The target is a DUF3168 domain-containing protein from Nocardiaceae.

Target sequence: MKARRLPADHVVPVKEFLVAQLAADTSDASAGQNLPDGWGPSSAPAVVVESDPGSVDEWPVYTGEQIRITVYAAGRTQARALTARCMGWLLALRVPGVGIRPGTGILVDRDPDTRGFIAGFTVRSRARTQSF

Starting minibinder sequence: NPDLDREQRWAADLQRRLDEWQRLQRRSRGASREKRQRIADEIQFLAFFLGVAQIRVAFLQRRLAREARQ

Predicted complex (target, then binder):
């Protein structure tokens, strides 16, 4: 009889998956859970993986989250293209331990703070809880 | 802190624009499906970037609080 459950970690598996895909694609972009300090348009592109609060509708077996993928780059076309590749990988390939379903389409805007561009999308994630 | 001030202004601008579009949405319940969809798309856009700005504000606030404690 299961007594206690830990909600799944959705962010780390998605981030590590994207690190691997960027490396396989020989990209100079980084992926992480935070924008690197001091990032600006002269920096390599950065992919940031974050989670919005999720759902426990399938507790105790699964948790759901909305995963936000945000890409910072110097150019609008550059940001959109990298974002599109990230979307393609997440929606076509298996992310270990996490089910991924579509969320939003790709959104792009100029970042007034860094003077680069931000592109991004969300996906819906689903992962099994763990006993503890 | 000038970095936090910039992020807060960006978040405030996005929030103001989101509020304006949400008011428009309420006034447009009788509009065409195409117009209602365009309004929904803009709201989704603003909500997404407001979320980005709010996360960045929260990150800076936590960092500044840690630094103040020495």
């Amino acid at each position: 009889m299961k007594a206690r459950r830990l909600p799944a970690d959705h962010v780390v598996p998605v981030k590590e998956f994207l690190v691997a895909q960027l490396a396989a694609d020989t990209s100079d972009a980084s992926a992480g859970q935070n924008l690197p300090d001091g990032w600006g348009p002269s920096s390599a592109p950065a992919v940031v993986v974050e989670s919005d609060p999720g759902s426990v509708d399938e507790w105790p077996v699964y948790t759901g989250e909305q995963i936000r993928i945000t890409v910072y780059a110097a150019g609008r076309t550059q940001a959109r293209a990298l974002t599109a590749r990230c979307m393609g990988w997440l929606l076509a390939l298996r992310v270990p331990g996490v089910g991924i379903r579509p969320g939003t389409g790709i959104l792009v805007d100029r970042d007034p703070d860094t003077r680069g561009f931000i592109a991004g999308f969300t996906v819906r994630s689903r992962a099994r809880t763990q006993s503890f | 802190n000038p970095d936090l001030d910039r992020e807060q202004r960006w978040a405030a601008d996005l929030q103001r624009r989101l509020d304006e579009w949400q008011r428009l949405q309420r006034r447009s319940r009788g509009a065409s499906r195409e117009k209602r969809q365009r309004i929904a798309d803009e709201i989704q856009f603003l909500a997404f970037f407001l979320g980005v700005a709010q996360i960045r504000v929260a990150f800076l606030q936590r960092r500044l609080a840690r630094e103040a404690r020495q």

All structures and binding outcomes here are computed predictions, not laboratory measurements.

The first round makes the change p.Gln44Gly in the binder's second helix, and the variant ranks lower than the starting design. Gln44 rests against Thr104 in a target loop, whereas the glycine variant cannot be placed on the target with confidence. Glycine has no side chain to offer and tends to loosen helices, either of which could matter. The starting design remains the parent sequence, on which the next change is made.

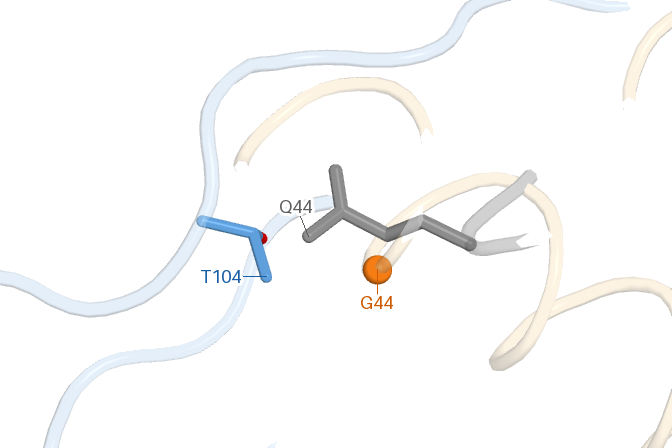
The change p.Gln44Gly beside target Thr104, with the old side chain in gray, the new residue in orange and target residues in blue. Here and below, any dashes link polar atoms that lie close in one sampled model; the text follows the consensus of the predictions, so the two can differ.

Next comes a pair of neighbors, p.Gln44Phe/p.Phe45Val, and computed binding goes down. In the parent sequence, Gln44 meets target Thr104 while Phe45 lies against Leu107 and Asp109 on a target strand. The variant has no reliable bound arrangement, and the loss cannot be assigned to either change alone. Both are dropped.

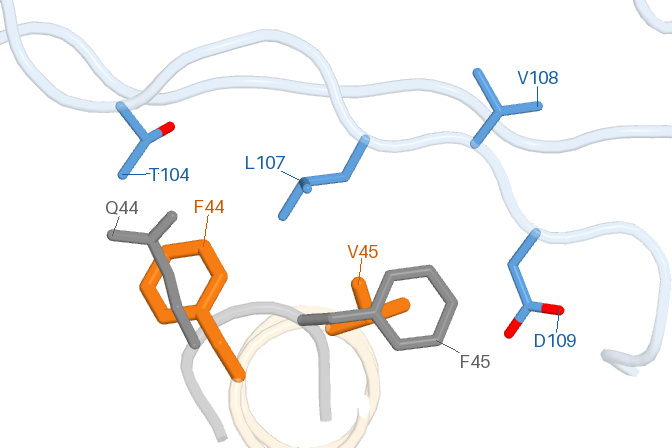
The pair p.Gln44Phe/p.Phe45Val with target Thr104, Leu107, Val108 and Asp109.

With p.Phe45Ala alone, the binder is predicted to bind more weakly. Its position on the target becomes uncertain, but a methyl group is unlikely to cover target Leu107 and Asp109 as the phenyl ring does. Phe45 stays.

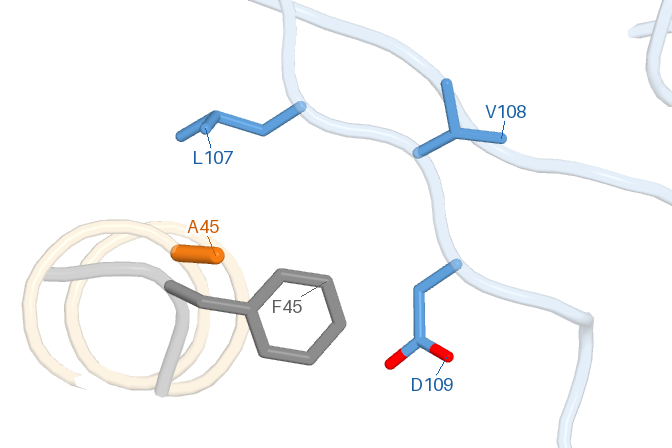
A view of p.Phe45Ala against target Leu107, Val108 and Asp109.

One helical turn along, p.Phe48Ala ranks far lower. Binder Phe48 nestles among target Arg68, Leu107, Gly120, Phe121 and Thr122, and its backbone forms a hydrogen bond with Arg68. A glycine in a strand, like Gly120, can leave room for a partner's bulky side chain. Alanine probably leaves that space empty, although the variant gives no trustworthy complex to inspect. The change is discarded.

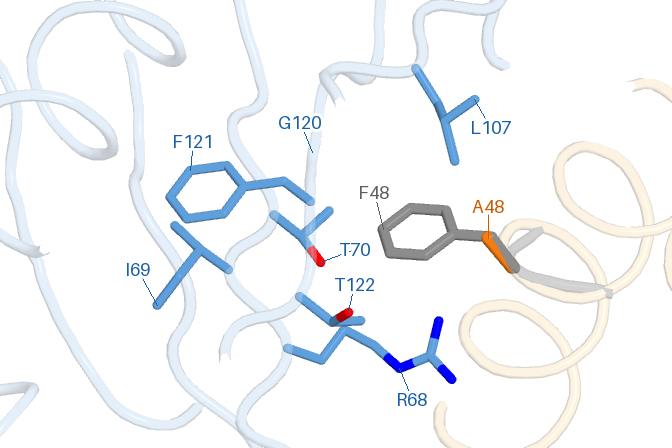
The p.Phe48Ala variant laid onto the parent's pose, with target Arg68, Leu107, Gly120, Phe121 and Thr122.

Toward the end of the second helix, p.Arg63Tyr is expected to hurt. Binder Arg63 only grazes target Asp37, and the tyrosine variant has no dependable placement, so the contacts explain little. A positive charge may be useful near that acidic loop residue even without close contact. Arginine is retained.

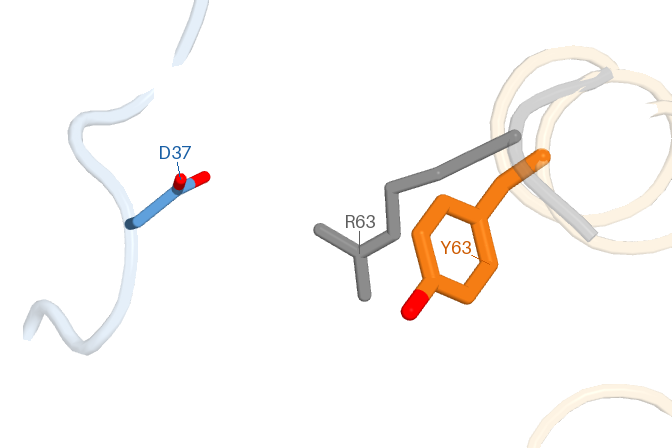
The change p.Arg63Tyr near target Asp37.

The following round tries p.Phe59His, also on the second helix, and the design is predicted to bind better. Both the old ring and the new one make only glancing contact with target Asn34, so no new interaction accounts for the gain. The smaller, more polar histidine may simply be more at home beside a polar loop. His59 enters the parent sequence.

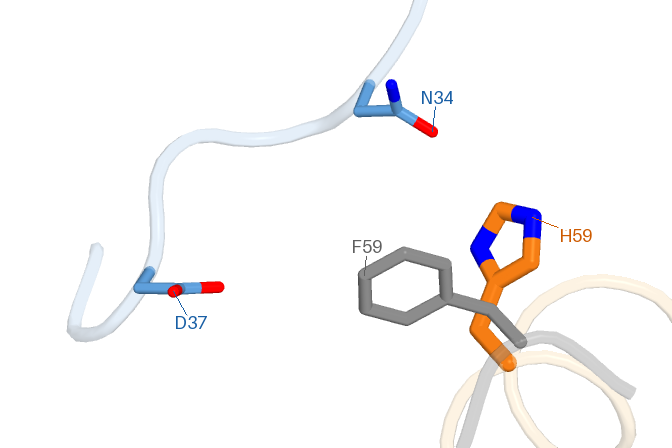
A close-up of p.Phe59His with target Asn34 and Asp37.

Computed binding falls sharply with p.Phe45Val/p.Phe49Val. The two binder rings share a patch of target strand: Phe45 covers Leu107 and Asp109, and Phe49 reaches those residues as well as Val108 and Ile118. No convincing complex emerges with the valines, which are shorter and less suited to a helix. Lost coverage is a plausible cause, though the share due to each change is unknown. Neither is kept.

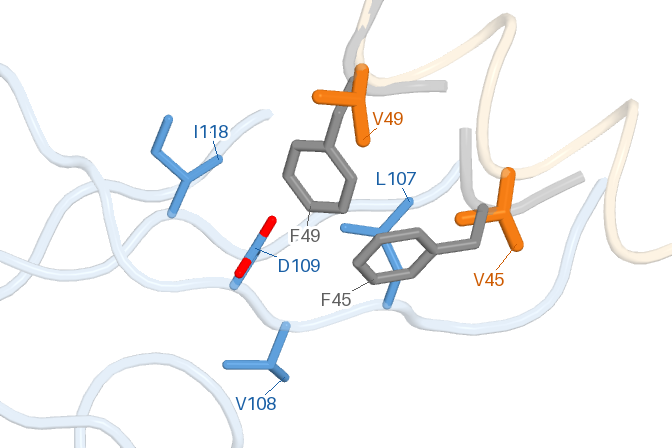
The pair p.Phe45Val/p.Phe49Val facing target Leu107, Val108, Asp109 and Ile118.

Enlarging one of those rings with p.Phe45Trp gives a design predicted to bind far worse. Phenylalanine fits against target Leu107 and Asp109, but with tryptophan the binder's placement is unresolved. Since alanine also ranks lower here, the position seems to have a preferred size that the double ring exceeds. The parent sequence stands.

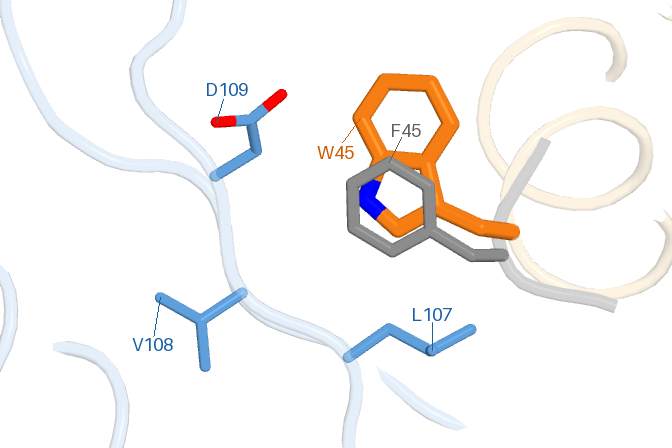
The change p.Phe45Trp alongside target Leu107, Val108 and Asp109.

In the binder's first helix, p.Arg6Pro leaves the ranking about the same. Arg6 forms a salt bridge with Asp113 in a target loop, while proline scarcely reaches that residue. The bridge therefore looks dispensable in this setting, and proline may be tolerated because it sits near the start of the helix. With no gain, the change is not adopted.

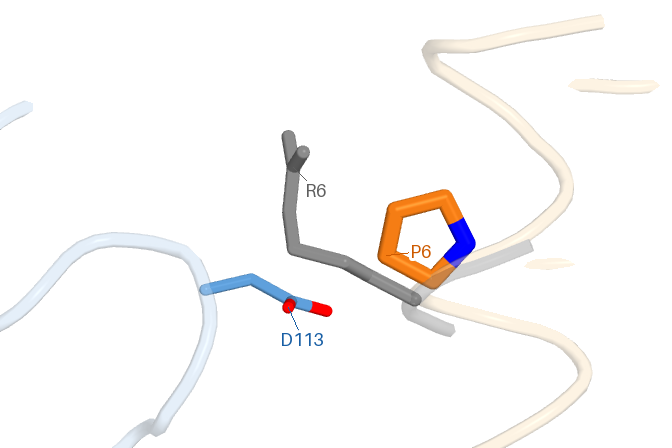
A view of p.Arg6Pro next to target Asp113.

Reversing a charge on the second helix, p.Arg56Glu is predicted to bind much more weakly. Binder Arg56 donates a hydrogen bond to target Tyr72 and forms a salt bridge with target Asp111. The variant cannot be positioned reliably, but glutamate would put a negative charge beside an acidic stretch of the target, likely turning attraction into repulsion. Arg56 remains.

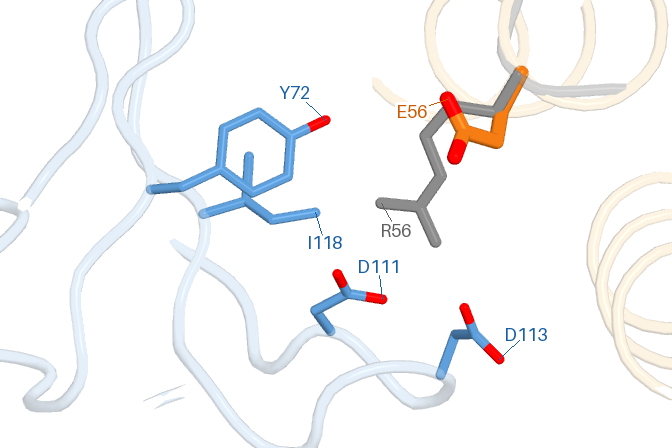
The p.Arg56Glu variant laid onto the parent's pose, with target Tyr72, Asp111, Asp113 and Ile118.

Next door, p.Ile55Asp ranks higher. Isoleucine leans against target Glu50; aspartate keeps that contact and adds a salt bridge to target Arg68. There are apparent costs, since the new carboxylate lies near the negative Glu50 and binder Phe48 loses its backbone hydrogen bond to Arg68. The new charge pair seems to outweigh both, and Asp55 is carried forward.

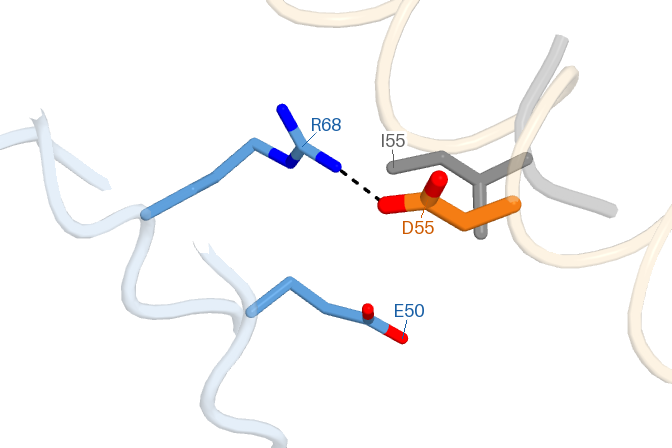
The change p.Ile55Asp with target Glu50 and Arg68.

On this updated parent sequence, p.Phe48Val sends computed binding steeply down. The phenyl ring spans target Arg68, Leu107 and Gly120 through Thr122, while the valine variant finds no well-defined way to sit on the target. Valine is hydrophobic but, like alanine, probably too short to fill the site. It is set aside.

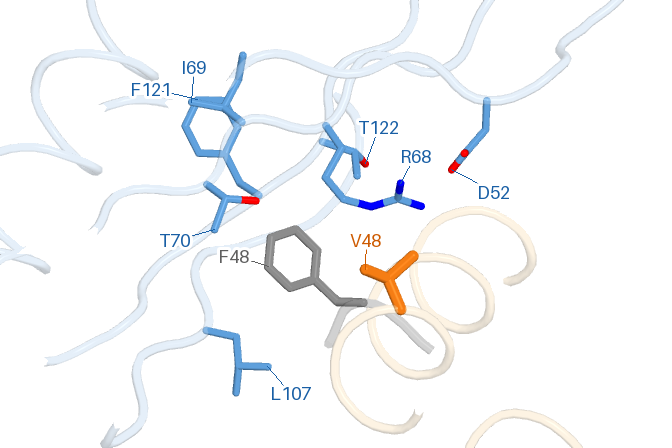
A close-up of p.Phe48Val among target residues including Arg68, Leu107, Phe121 and Thr122.

Two changes in the first helix, p.Glu7Leu/p.Trp21Gln, are together expected to help. Binder Glu7 holds a negative charge against target Asp113, and leucine preserves the contact without the repulsion. Position 21 has no consistent contact with the target as either residue. Elsewhere, binder Phe48 gains contact with target Thr70, and binder Arg56 with target Leu35. Relief of the charge clash is an appealing explanation, but neither change is tested alone. Both join the parent sequence.

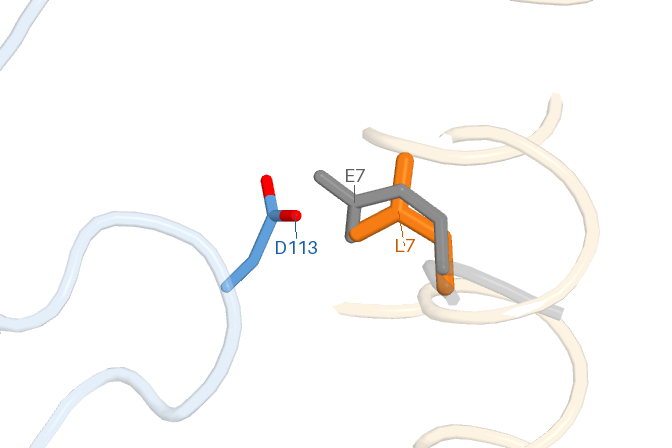
The p.Glu7Leu change beside target Asp113.

The variant p.Phe49Trp ranks far below its parent. Tryptophan touches the same target residues as phenylalanine, namely Leu107, Val108, Asp109 and Ile118, so the contacts alone do not explain the drop. Perhaps the larger ring keeps the helix from settling closely onto the strands. Phe49 is kept.

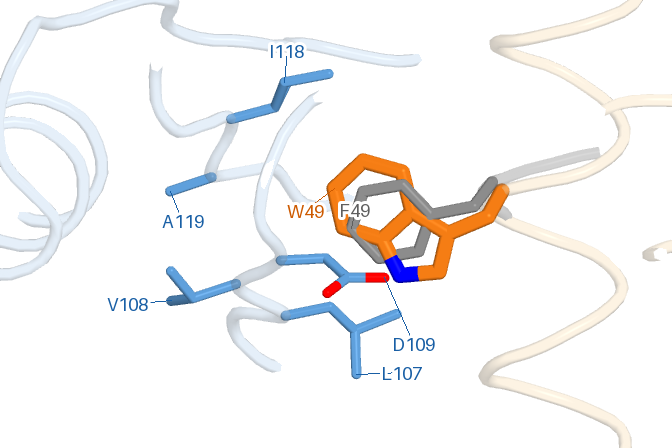
A view of p.Phe49Trp with target Leu107, Val108, Asp109, Ile118 and Ala119.

With p.Phe48His, predicted binding is much weaker. Histidine still meets target Arg68, Leu107, Gly120 and Phe121 but no longer reaches Thr70 or Thr122. The surroundings shift too: binder Val52 picks up target Thr70, and binder Arg56 comes against target Asp113 while losing its Leu35 contact and its hydrogen bond to Tyr72. A smaller, more polar ring appears to fill this site poorly, and the change is dropped.

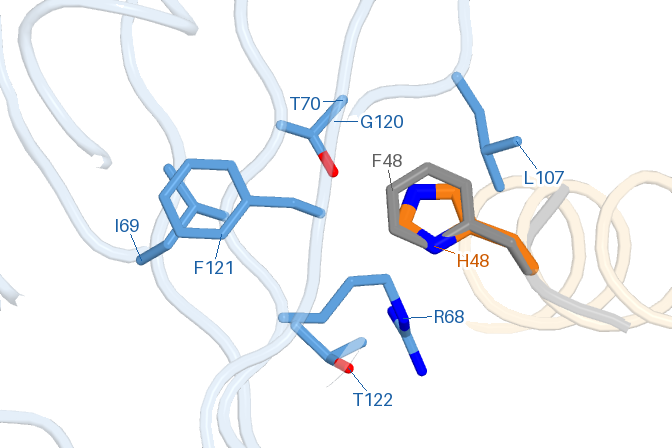
The change p.Phe48His amid target Arg68, Thr70, Leu107, Gly120, Phe121 and Thr122.

The same substitution a turn earlier, p.Phe45His, makes little difference to computed binding. In the current parent sequence, Phe45 lies against only target Asp109, and histidine maintains that contact while adding a hydrogen bond to it. Taken with the alanine and tryptophan results, this suggests that a single flat ring suits the position, whether polar or not. The parent sequence keeps phenylalanine.

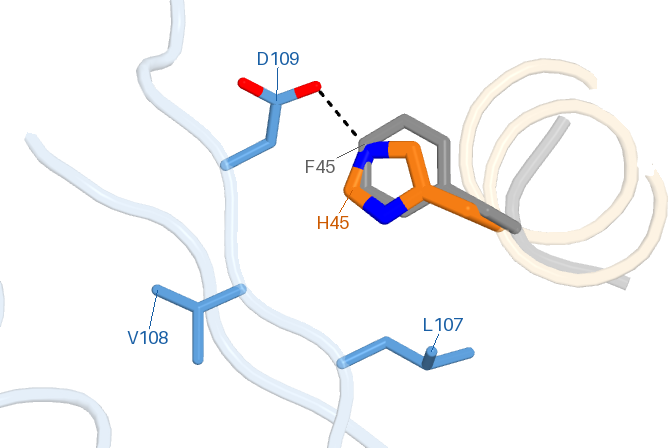
A close-up of p.Phe45His by target Leu107, Val108 and Asp109.

The next round tests p.Phe48Leu, which is predicted to bind worse. Leucine holds on to target Arg68, Leu107, Gly120 and Phe121 but gives up Thr70 and Thr122, and binder Arg56 loses touch with target Leu35. The penalty is milder than with histidine, which reaches the same residues, so hydrophobic bulk may partly stand in for the phenyl ring. Leucine is not carried forward.

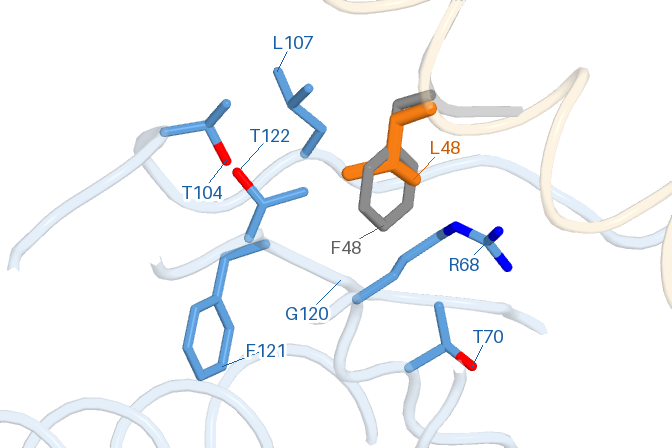
The change p.Phe48Leu with target residues including Arg68, Thr70, Leu107, Gly120, Phe121 and Thr122.

Near the binder's N-terminus, p.Asp3Gln is predicted to bind more tightly. Asp3 places its negative charge close to target Asp113, whereas neutral glutamine rests against that residue and forms a hydrogen bond with it. Trading a repulsion for a favorable polar contact is the likely reason for the gain. Gln3 becomes part of the parent sequence.

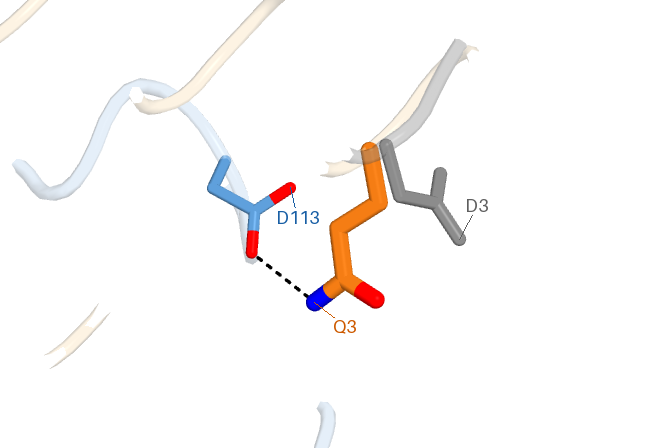
A view of p.Asp3Gln beside target Asp113.

Adding a hydroxyl with p.Phe48Tyr gives a design that ranks about level with its parent. Tyrosine preserves the ring's contacts with target Arg68, Leu107, Gly120, Phe121 and Thr122, and forms hydrogen bonds to Thr70 and the backbones of Ile69 and Phe121. Binder Val52 also comes into contact with target Thr70. The new bonds may only repay the cost of taking the hydroxyl out of water, and Phe48 stays.

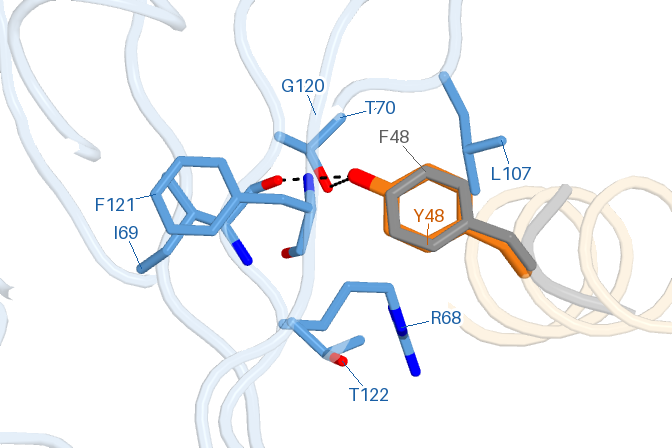
The change p.Phe48Tyr with target Arg68, Ile69, Thr70, Leu107, Gly120, Phe121 and Thr122.

The best design of the series carries p.Asp3Gln/p.Glu7Leu/p.Trp21Gln/p.Ile55Asp/p.Phe59His. It ranks far higher than the starting design, and its interface is predicted with confidence.

Final sequence: NPQLDRLQRWAADLQRRLDEQQRLQRRSRGASREKRQRIADEIQFLAFFLGVAQDRVAHLQRRLAREARQ

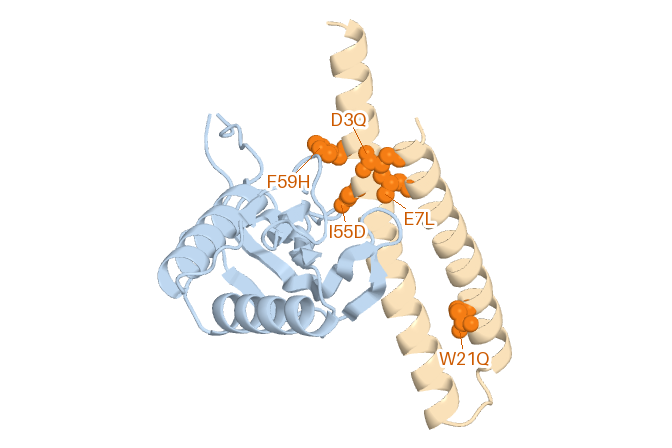
The whole final complex, with the target in pale blue, the binder in pale orange and side chains that differ from the start as orange spheres.

Against this target, the predictions favor a helix that lays aromatic rings of the proper size onto the strands. Binder position 48, over target Gly120 and its neighbors, does best with phenylalanine or tyrosine; leucine ranks lower, and alanine, valine and histidine far lower. Position 49 favors phenylalanine among the residues tried, while position 45 accepts phenylalanine or histidine. Tryptophan at either 45 or 49 is best avoided, as are alanine at 45, valines at both, and glycine in place of Gln44.

Around those rings, the predictions favor side chains that complement the target's charges and polar groups. Binder Arg56 engages target Tyr72, Asp111 and Asp113 in the final model, and reversing its charge carries a large computed penalty. Binder Asp55 pairs with target Arg68, even with target Glu50 and Asp52 nearby. Farther along, binder His59 ends up hydrogen bonded to target Asn34, and binder Arg63 forms a salt bridge with target Asp37.

On the first helix, binder Trp10 rests on target Pro112 and Ile118, though its importance is untested, and the salt bridge from binder Arg6 appears optional. What the predictions favor here is keeping acidic side chains away from target Asp113, with a neutral hydrogen bond donor at position 3 and, probably, an uncharged residue at position 7.